Minibinder design against an SRPBCC family protein

The target is an SRPBCC family protein from Dothideomycetidae.

Target sequence: MVHIHTQTEIAASPEKVREIFLDFAKLSEWHKTVFKEIHYAPGKTSPDVGDKLKVIGEGMTFEPIVVENSAQKFAWIGSLPYIFTGVHAYHFRHSQENPGNTTFVQEENFSGLLSFLMWTSMGSRTKAGFEKINADLKARAESS

Starting binder sequence: LPLFLQFLIAVVEALEKLLEKDPGATPKVIKALESLAKMVSQNPSGESREALRLIRQAIREIEEDPDNAREALRRLRRSLAQ

Predicted structure:
Amino acid sequence: MVHIHTQTEIAASPEKVREIFLDFAKLSEWHKTVFKEIHYAPGKTSPDVGDKLKVIGEGMTFEPIVVENSAQKFAWIGSLPYIFTGVHAYHFRHSQENPGNTTFVQEENFSGLLSFLMWTSMGSRTKAGFEKINADLKARAESS
Amino acid sequence: LPLFLQFLIAVVEALEKLLEKDPGATPKVIKALESLAKMVSQNPSGESREALRLIRQAIREIEEDPDNAREALRRLRRSLAQ
Repeated sequence: MVHIHTQTEIAASPEKVREIFLDFAKLSEWHKTVFKEIHYAPGKTSPDVGDKLKVIGEGMTFEPIVVENSAQKFAWIGSLPYIFTGVHAYHFRHSQENPGNTTFVQEENFSGLLSFLMWTSMGSRTKAGFEKINADLKARAESS
Repeated sequence: LPLFLQFLIAVVEALEKLLEKDPGATPKVIKALESLAKMVSQNPSGESREALRLIRQAIREIEEDPDNAREALRRLRRSLAQ
């Protein structure tokens, strides 16, 4: 099992940060690299538990299933059969350092046949991708 | 090198190591390559089309000669790297 964790302080409320992150129709207004597009399930305008999303990255597309969507947590599970399963969680926590603000946490747990061997070579680049999302979300939330 | 190709190369490297540890895993290697091909086929580009061709070629080579699966994977990895 491989675990990746990042966090950042965002000068905006958890409700605002969550609202910005989950409004996938506007994703390309603030983030254009790791995710190019995220599409809700057909006929949907929100990412409800059990929905199958379509996530389009650079040269890659995957279809994770939403497993949690609450006021402080959004999570999905994705897999490439025979390669790995990954649970990715986004946390919109109340900041203890800066009351009223958000501690935004990303974490990923990879399991499956190849997870450890594959991520020893890609771990730093994957974490850098999470950090880019963190920085872009912070910039968007603090400017609007 | 694009992150997409780095990802594919990392998967192929892991499949090579799987076969080193478990020579009976060739059927799983074929399934994993089919999974990669499906993912790549959903995102057409010049680089994606070439990668898809190389993955499918490796699948055929392994199906035709399972005993040389590691060599086919090694060739795939090198071709993806240019």

All structures and binding effects described here are predicted by computation, and none has been measured in a laboratory.

Round 1. The binder substitutions L3I, F4W and A32W together are predicted to destabilize the complex greatly relative to the starting design. In the binder's first helix, I3 only grazes target R125, against which L3 packed. In the second, W32 trades target Y82 for L113, while binder V11 and L15 lose their hold on target I83 and L114. A tryptophan in place of alanine may wedge these hydrophobic surfaces apart, though its effect is not isolated. The starting design remains the incumbent.

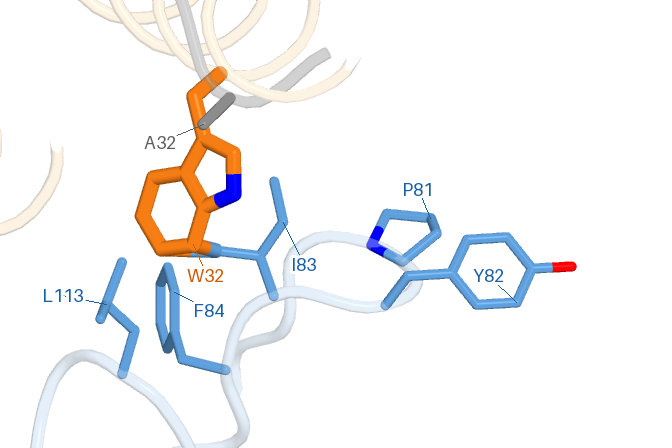
A32W near target Y82, I83 and L113, with the old side chain in gray, the new one in orange and target residues in blue. Each close-up shows one of several predicted models, with close polar atoms joined by dashes; a bond that most other predictions lack is treated as absent in the text.

Round 2. With Q42K and N43S, the predicted stability of the complex is essentially unchanged. K42, at the end of the second helix, packs against target T61 and forms a salt bridge with target E63. S43, in the following loop, hydrogen bonds to target M60 and T61 as asparagine did, but loses the bond to G57. The new charge pair may be too exposed to add much, or may offset that loss. Neither substitution is kept.

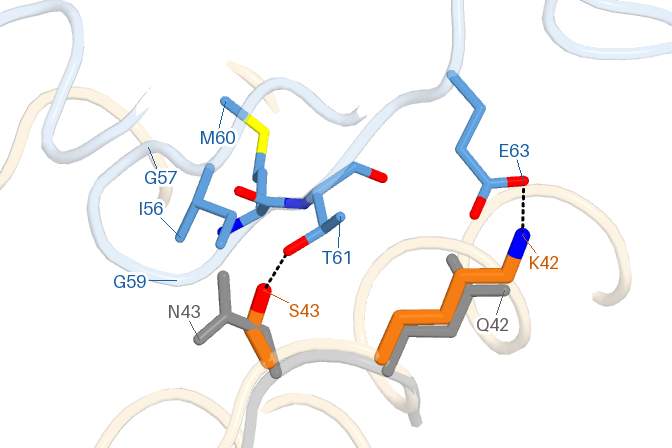
Q42K and N43S beside target G57, M60, T61 and E63.

Round 3. Q6D and M39F are predicted to stabilize the complex. In the first helix, D6 turns a packing contact with target R125 into a salt bridge. In the second, F39 rests on target M60 and L80, as methionine did. Binder L1 gains a backbone hydrogen bond to target R125, and binder L3 reaches target M60. Either charge pairing or aromatic packing could account for the gain. Both substitutions pass into the new incumbent.

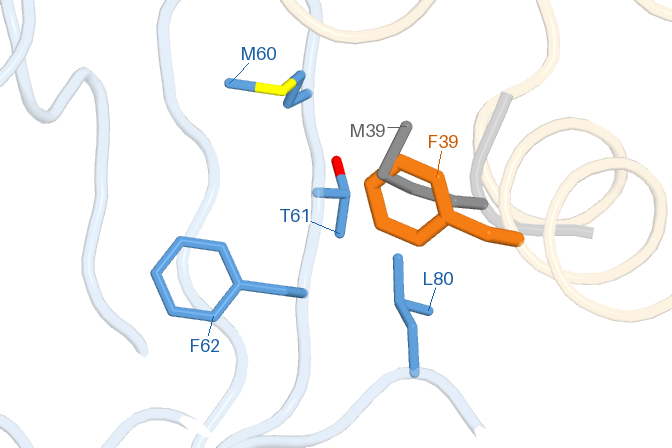
M39F beside target M60 and L80.

Round 4. Combining F7L with N43F is predicted to destabilize the complex severely. F7, in the first helix, sat among target M60, L80, F84 and M118, whereas leucine leaves that hydrophobic cluster and packs only on M122. F43 still touches target T61 but cannot make the side-chain hydrogen bonds of asparagine. Both losses are plausible causes, and the incumbent stands.

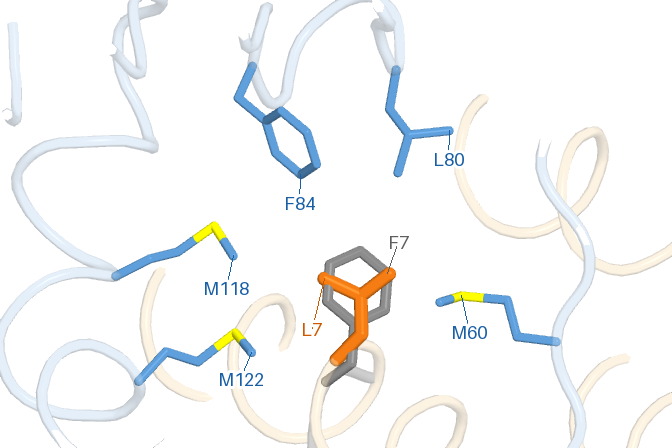
F7L among target M60, L80, F84, M118 and M122.

Round 5. P2V, A14G and L36M bring a large predicted destabilization. A14, in the first helix, packed against target L114 and L117, which glycine scarcely reaches. Glycine also tends to weaken a helix. M36 makes only glancing contact with target I83, where leucine packed, and binder L1 loses its bond to target R125, perhaps because of the neighboring V2. The set appears to loosen the fit in several places and is discarded.

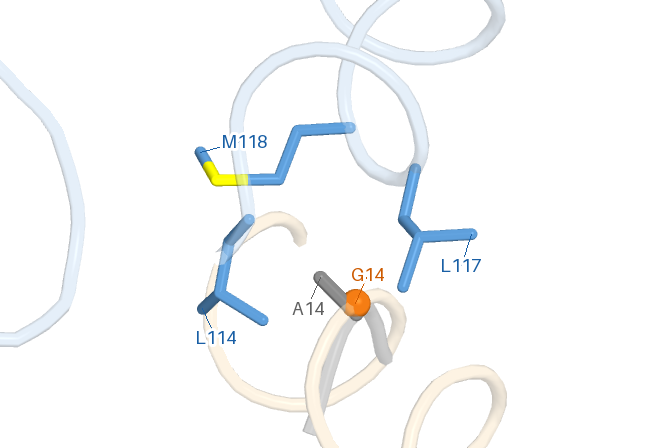
A14G facing target L114, L117 and M118.

Round 6. The pair L3E and F7T is predicted to destabilize the complex sharply. E3 gives up leucine's packing on target M60 and R125 and brings a negative charge near target E58. T7 is short and polar, and merely brushes the methionines at the edge of the cluster that F7 filled. The likely cost is lost hydrophobic burial along the first helix. The incumbent is retained.

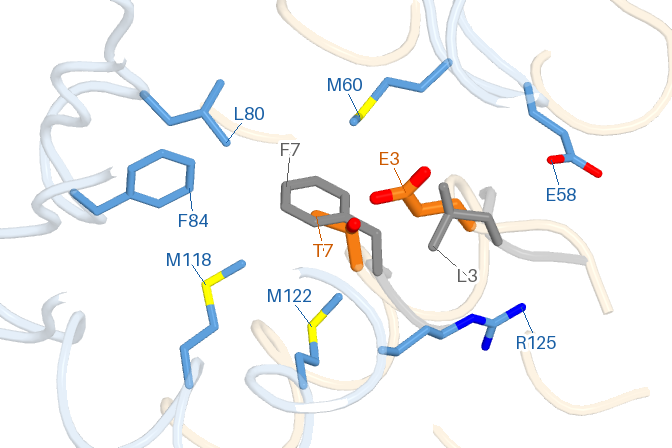
L3E and F7T with target E58, M60, L80, F84, M118 and R125.

Round 7. Introducing L3P, F7N and A14I is predicted to destabilize the complex greatly. No reliable bound arrangement emerges, so the new contacts cannot be read. On chemical grounds, proline may disturb the start of the first helix, asparagine is a poor match for the hydrophobic surroundings of F7, and isoleucine may crowd target L114 and L117. None is carried forward.

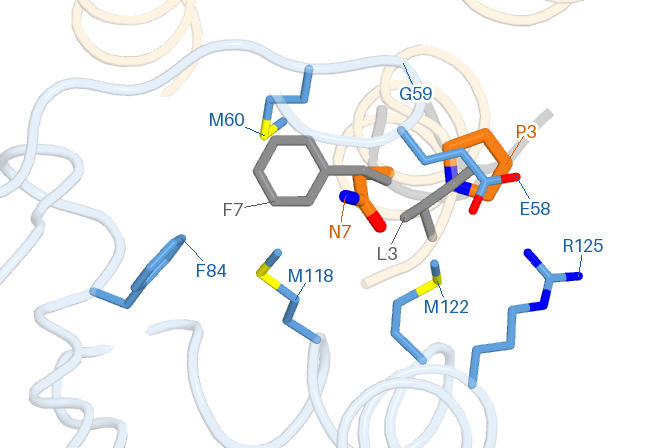
L3P and F7N near target M60, F84, M118, M122 and R125.

Round 8. For D6N, A10R and A32L, the prediction is a strongly destabilized complex. The binder's placement is again too uncertain to interpret. N6 removes the charge that paired with target R125, while the other substitutions put larger side chains where alanines lay against target M122 and Y82. Crowding is a reasonable guess, and the incumbent stays.

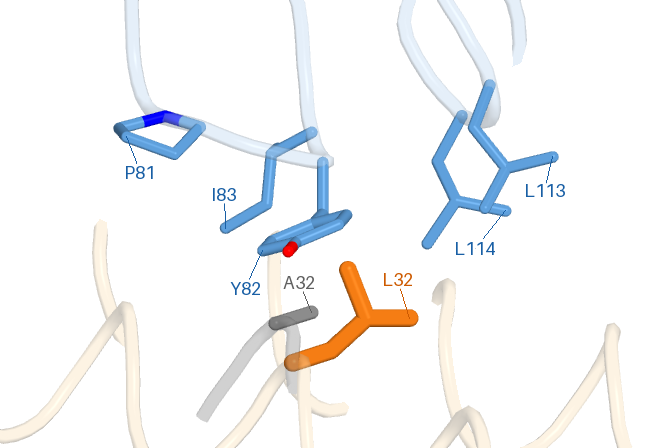
A32L near target Y82, I83, L113 and L114.

Round 9. F39S alone is predicted to stabilize the complex. The ring's packing on target M60 and L80 disappears, but S39 hydrogen bonds to the backbone of target T61, both from its own backbone and through its hydroxyl. Binder L8 now packs on target M60, and binder L3 and F4 engage target E58. A small polar side chain seems to let the second helix settle against this target loop, with M60 still covered by other residues. S39 joins D6 in the incumbent.

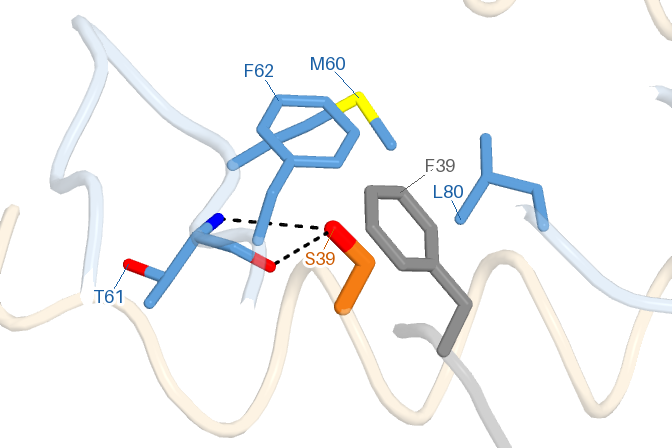
F39S beside target M60, T61, F62 and L80.

Round 10. L3R, K31Q and N43V together are predicted to destabilize the complex substantially. R3 loses leucine's packing on target R125, which might repel it, and the backbone hydrogen bond to target E58. Q31 keeps lysine's contact with target Y82. V43 packs on target G59 and M60 but abandons the hydrogen bonds to G57, M60 and T61. Positions 3 and 43 are therefore the likelier sources of the loss, and the set is dropped.

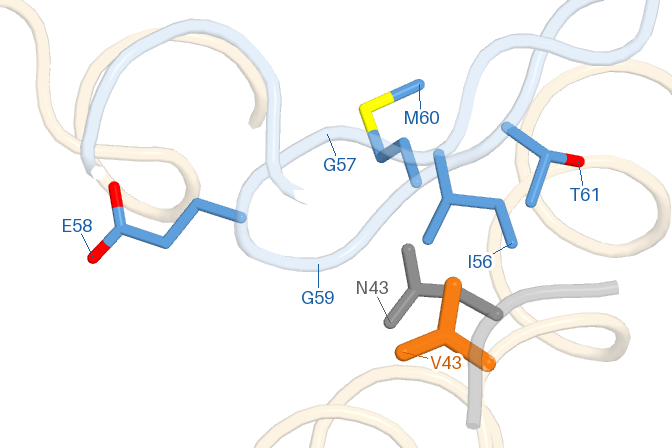
N43V against target G57, G59, M60 and T61.

Round 11. S35M with S45K is predicted to leave the complex far less stable. In the second helix, M35 still packs on target P81 but cannot replace serine's hydrogen bond to its backbone. In the loop beyond, K45 has no lasting contact, whereas S45 bonded to the backbone of target E58. Short hydroxyl side chains apparently suit these close approaches to the target's main chain, although the two effects cannot be separated. The incumbent keeps both serines.

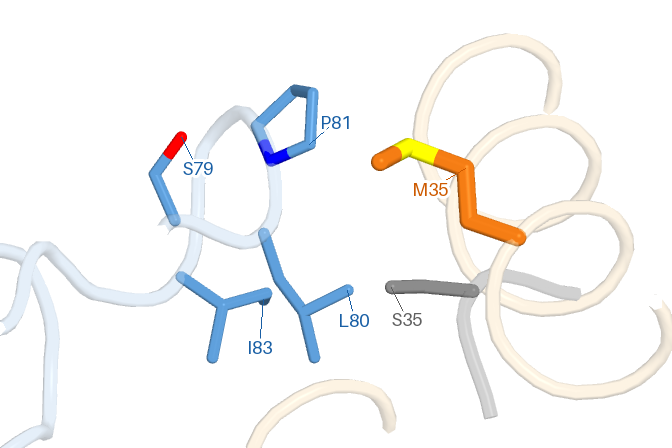
S35M next to target L80, P81 and I83.

Round 12. The substitutions D6M, F7K and A10Y are predicted to destabilize the complex heavily. The binder shifts on the target: K7 makes no stable contact, M6 moves onto target M60 and M118, and Y10 packs on target M122 and hydrogen bonds to R125. The salt bridge from D6 is gone. The shift may be a way to avoid burying lysine's charge in the hydrophobic site of F7. The incumbent is unchanged.

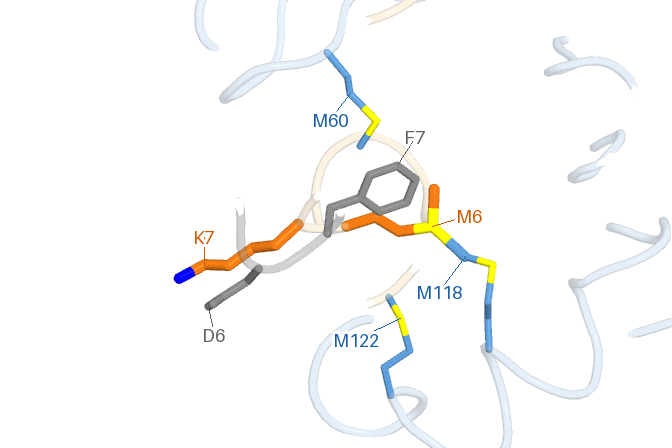
D6M and F7K near target M60, M118 and M122, with the old binder laid onto the new pose.

Round 13. F7L, Q42T and S48T are predicted to destabilize the complex. L7 retains only target M60 from the cluster that phenylalanine spanned. T42 still hydrogen bonds to target T61, and T48, in the third helix, packs on target G59 as serine did. Binder L3 and S45 lose their bonds to target E58. As in round 4, leucine appears too small to stand in for the ring, though it again has company. The set is not kept.

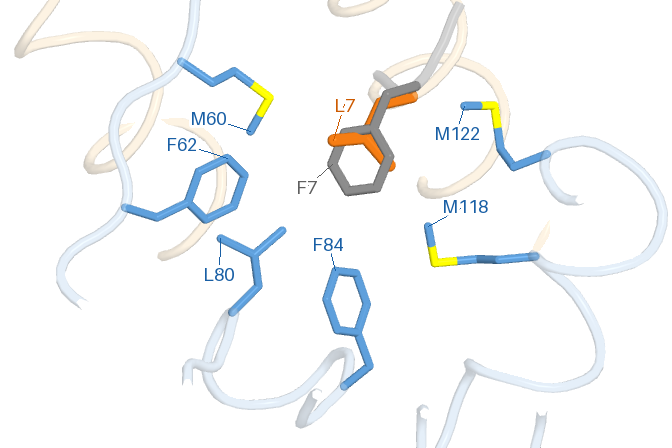
F7L among target M60, L80, F84 and M118.

Round 14. L3F, A25R and K28Y are predicted to stabilize the complex. F3 preserves the backbone hydrogen bond to target E58 and the packing on R125, and adds M122. In the second helix, K28 hardly reached the target, but Y28 packs on target Y82 and L113 and hydrogen bonds to the Y82 backbone. R25, in the preceding loop, only skims target L113. Binder F7 also gains target W119. The new rings probably help by extending the packing at opposite ends of the interface, though neither is tested alone. All three substitutions enter the incumbent.

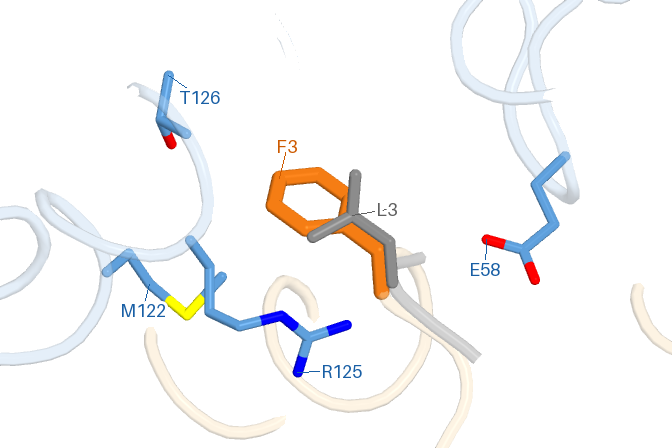
L3F beside target E58, M122 and R125.

Round 15. A large destabilization is predicted for D6S, A32L and S35Q. S6 replaces the salt bridge to target R125 with a hydrogen bond, and Q35 loses serine's bond to the backbone of target P81. L32 adds target Y82 and L114 to alanine's contact with I83, but binder K17 and L18 come away from target L117 and L113. As in round 1, bulk at position 32 may gain local contacts at the expense of the first helix. The incumbent holds.

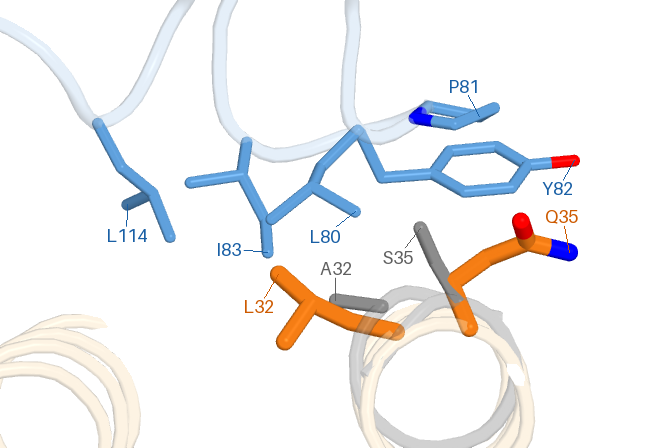
A32L and S35Q with target P81, Y82, I83 and L114.

Round 16. L1T, K17E and S39N are predicted to destabilize the complex. T1 remains marginal near target R125, and E17 packs on target L117 as lysine did. N39 bonds to the backbone of target T61 and reaches L80, but the bond between the two main chains is lost, as is binder L8's packing on target M60. This fits the idea that position 39 benefits from being small, although the charge reversal at 17 could also matter. None is adopted.

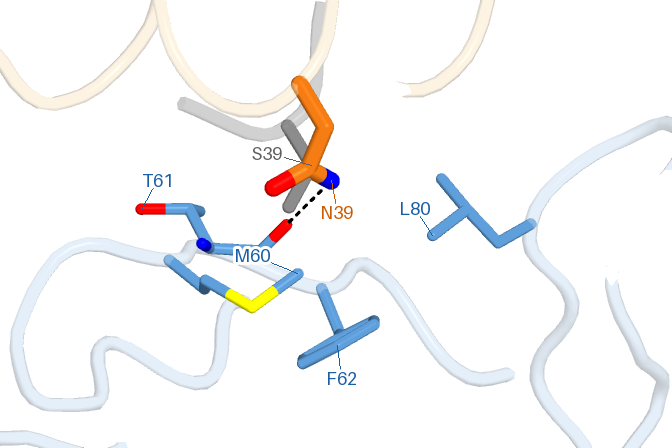
S39N beside target M60, T61 and L80.

Round 17. Together, V11S and A32E are predicted to destabilize the complex drastically. No dependable binding geometry is found, so contacts offer no direct explanation. In the incumbent, both positions pack on target I83, and V11 also meets target M118. Placing a hydroxyl and a carboxylate against that nonpolar surface would be expected to carry a desolvation cost. The pair is discarded.

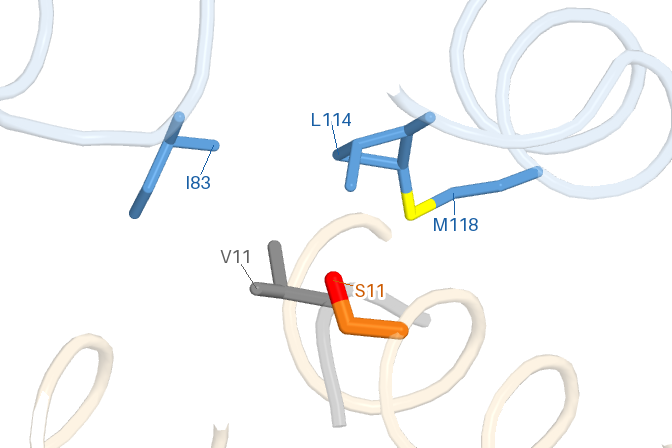
V11S near target I83, L114 and M118.

Round 18. D6Q on its own is predicted to leave the stability of the complex about the same. Q6 still packs on target M122 and exchanges the salt bridge with R125 for a hydrogen bond, while binder F7 loses target W119. The negative charge thus looks dispensable in this background, which cautions against crediting the salt bridge for round 3. The incumbent keeps D6.

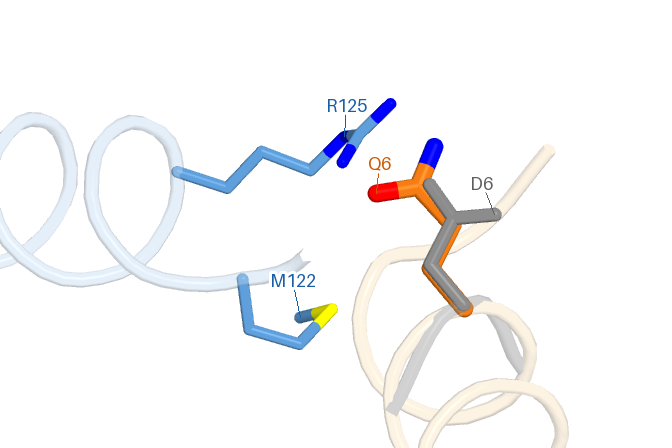
D6Q beside target M122 and R125.

The best design overall is the incumbent from round 14, which differs from the start by L3F, Q6D, A25R, K28Y and M39S. It is predicted to form a far more stable complex than the starting design, and its interface is modelled with confidence.

Final binder sequence: LPFFLDFLIAVVEALEKLLEKDPGRTPYVIKALESLAKSVSQNPSGESREALRLIRQAIREIEEDPDNAREALRRLRRSLAQ

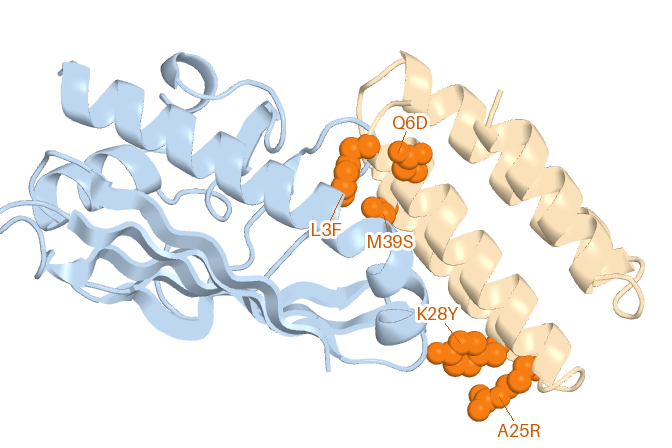
The final complex, with the target in pale blue, the binder in pale orange and side chains that differ from the start as orange spheres.

The predictions favor a binder whose first helix lays a hydrophobic face on this target. At its center is F7, against target M60, L80, F84 and M118, and every design that replaces it fares worse, though always with other substitutions present. Binder F4 and L8 help cover target M60, V11 and L36 cover I83, and L15 and L18 meet L114 and L113. Alanine appears to suit the close fits at binder positions 10, 14 and 32. At the edges, the predictions favor aromatic residues as a pair, with F3 on target M122 and R125 and Y28 on target Y82 and L113.

Along the target's loops, the predictions favor short polar side chains that bond to the main chain: binder S35 to P81, S39 to T61, and N43 to G57 and M60. Serine over phenylalanine at 39 is the one gain traced to a single substitution. Binder position 6 accepts aspartate or glutamine opposite target R125, and an added salt bridge to target E63 shows no net benefit in the pair tried. The changes to avoid, judging mostly from combined substitutions, are smaller or polar residues at 7, polar residues at 11, bulk or charge at 10 and 32, glycine or a branched residue at 14, and side chains at 35, 39 or 43 that give up those backbone hydrogen bonds.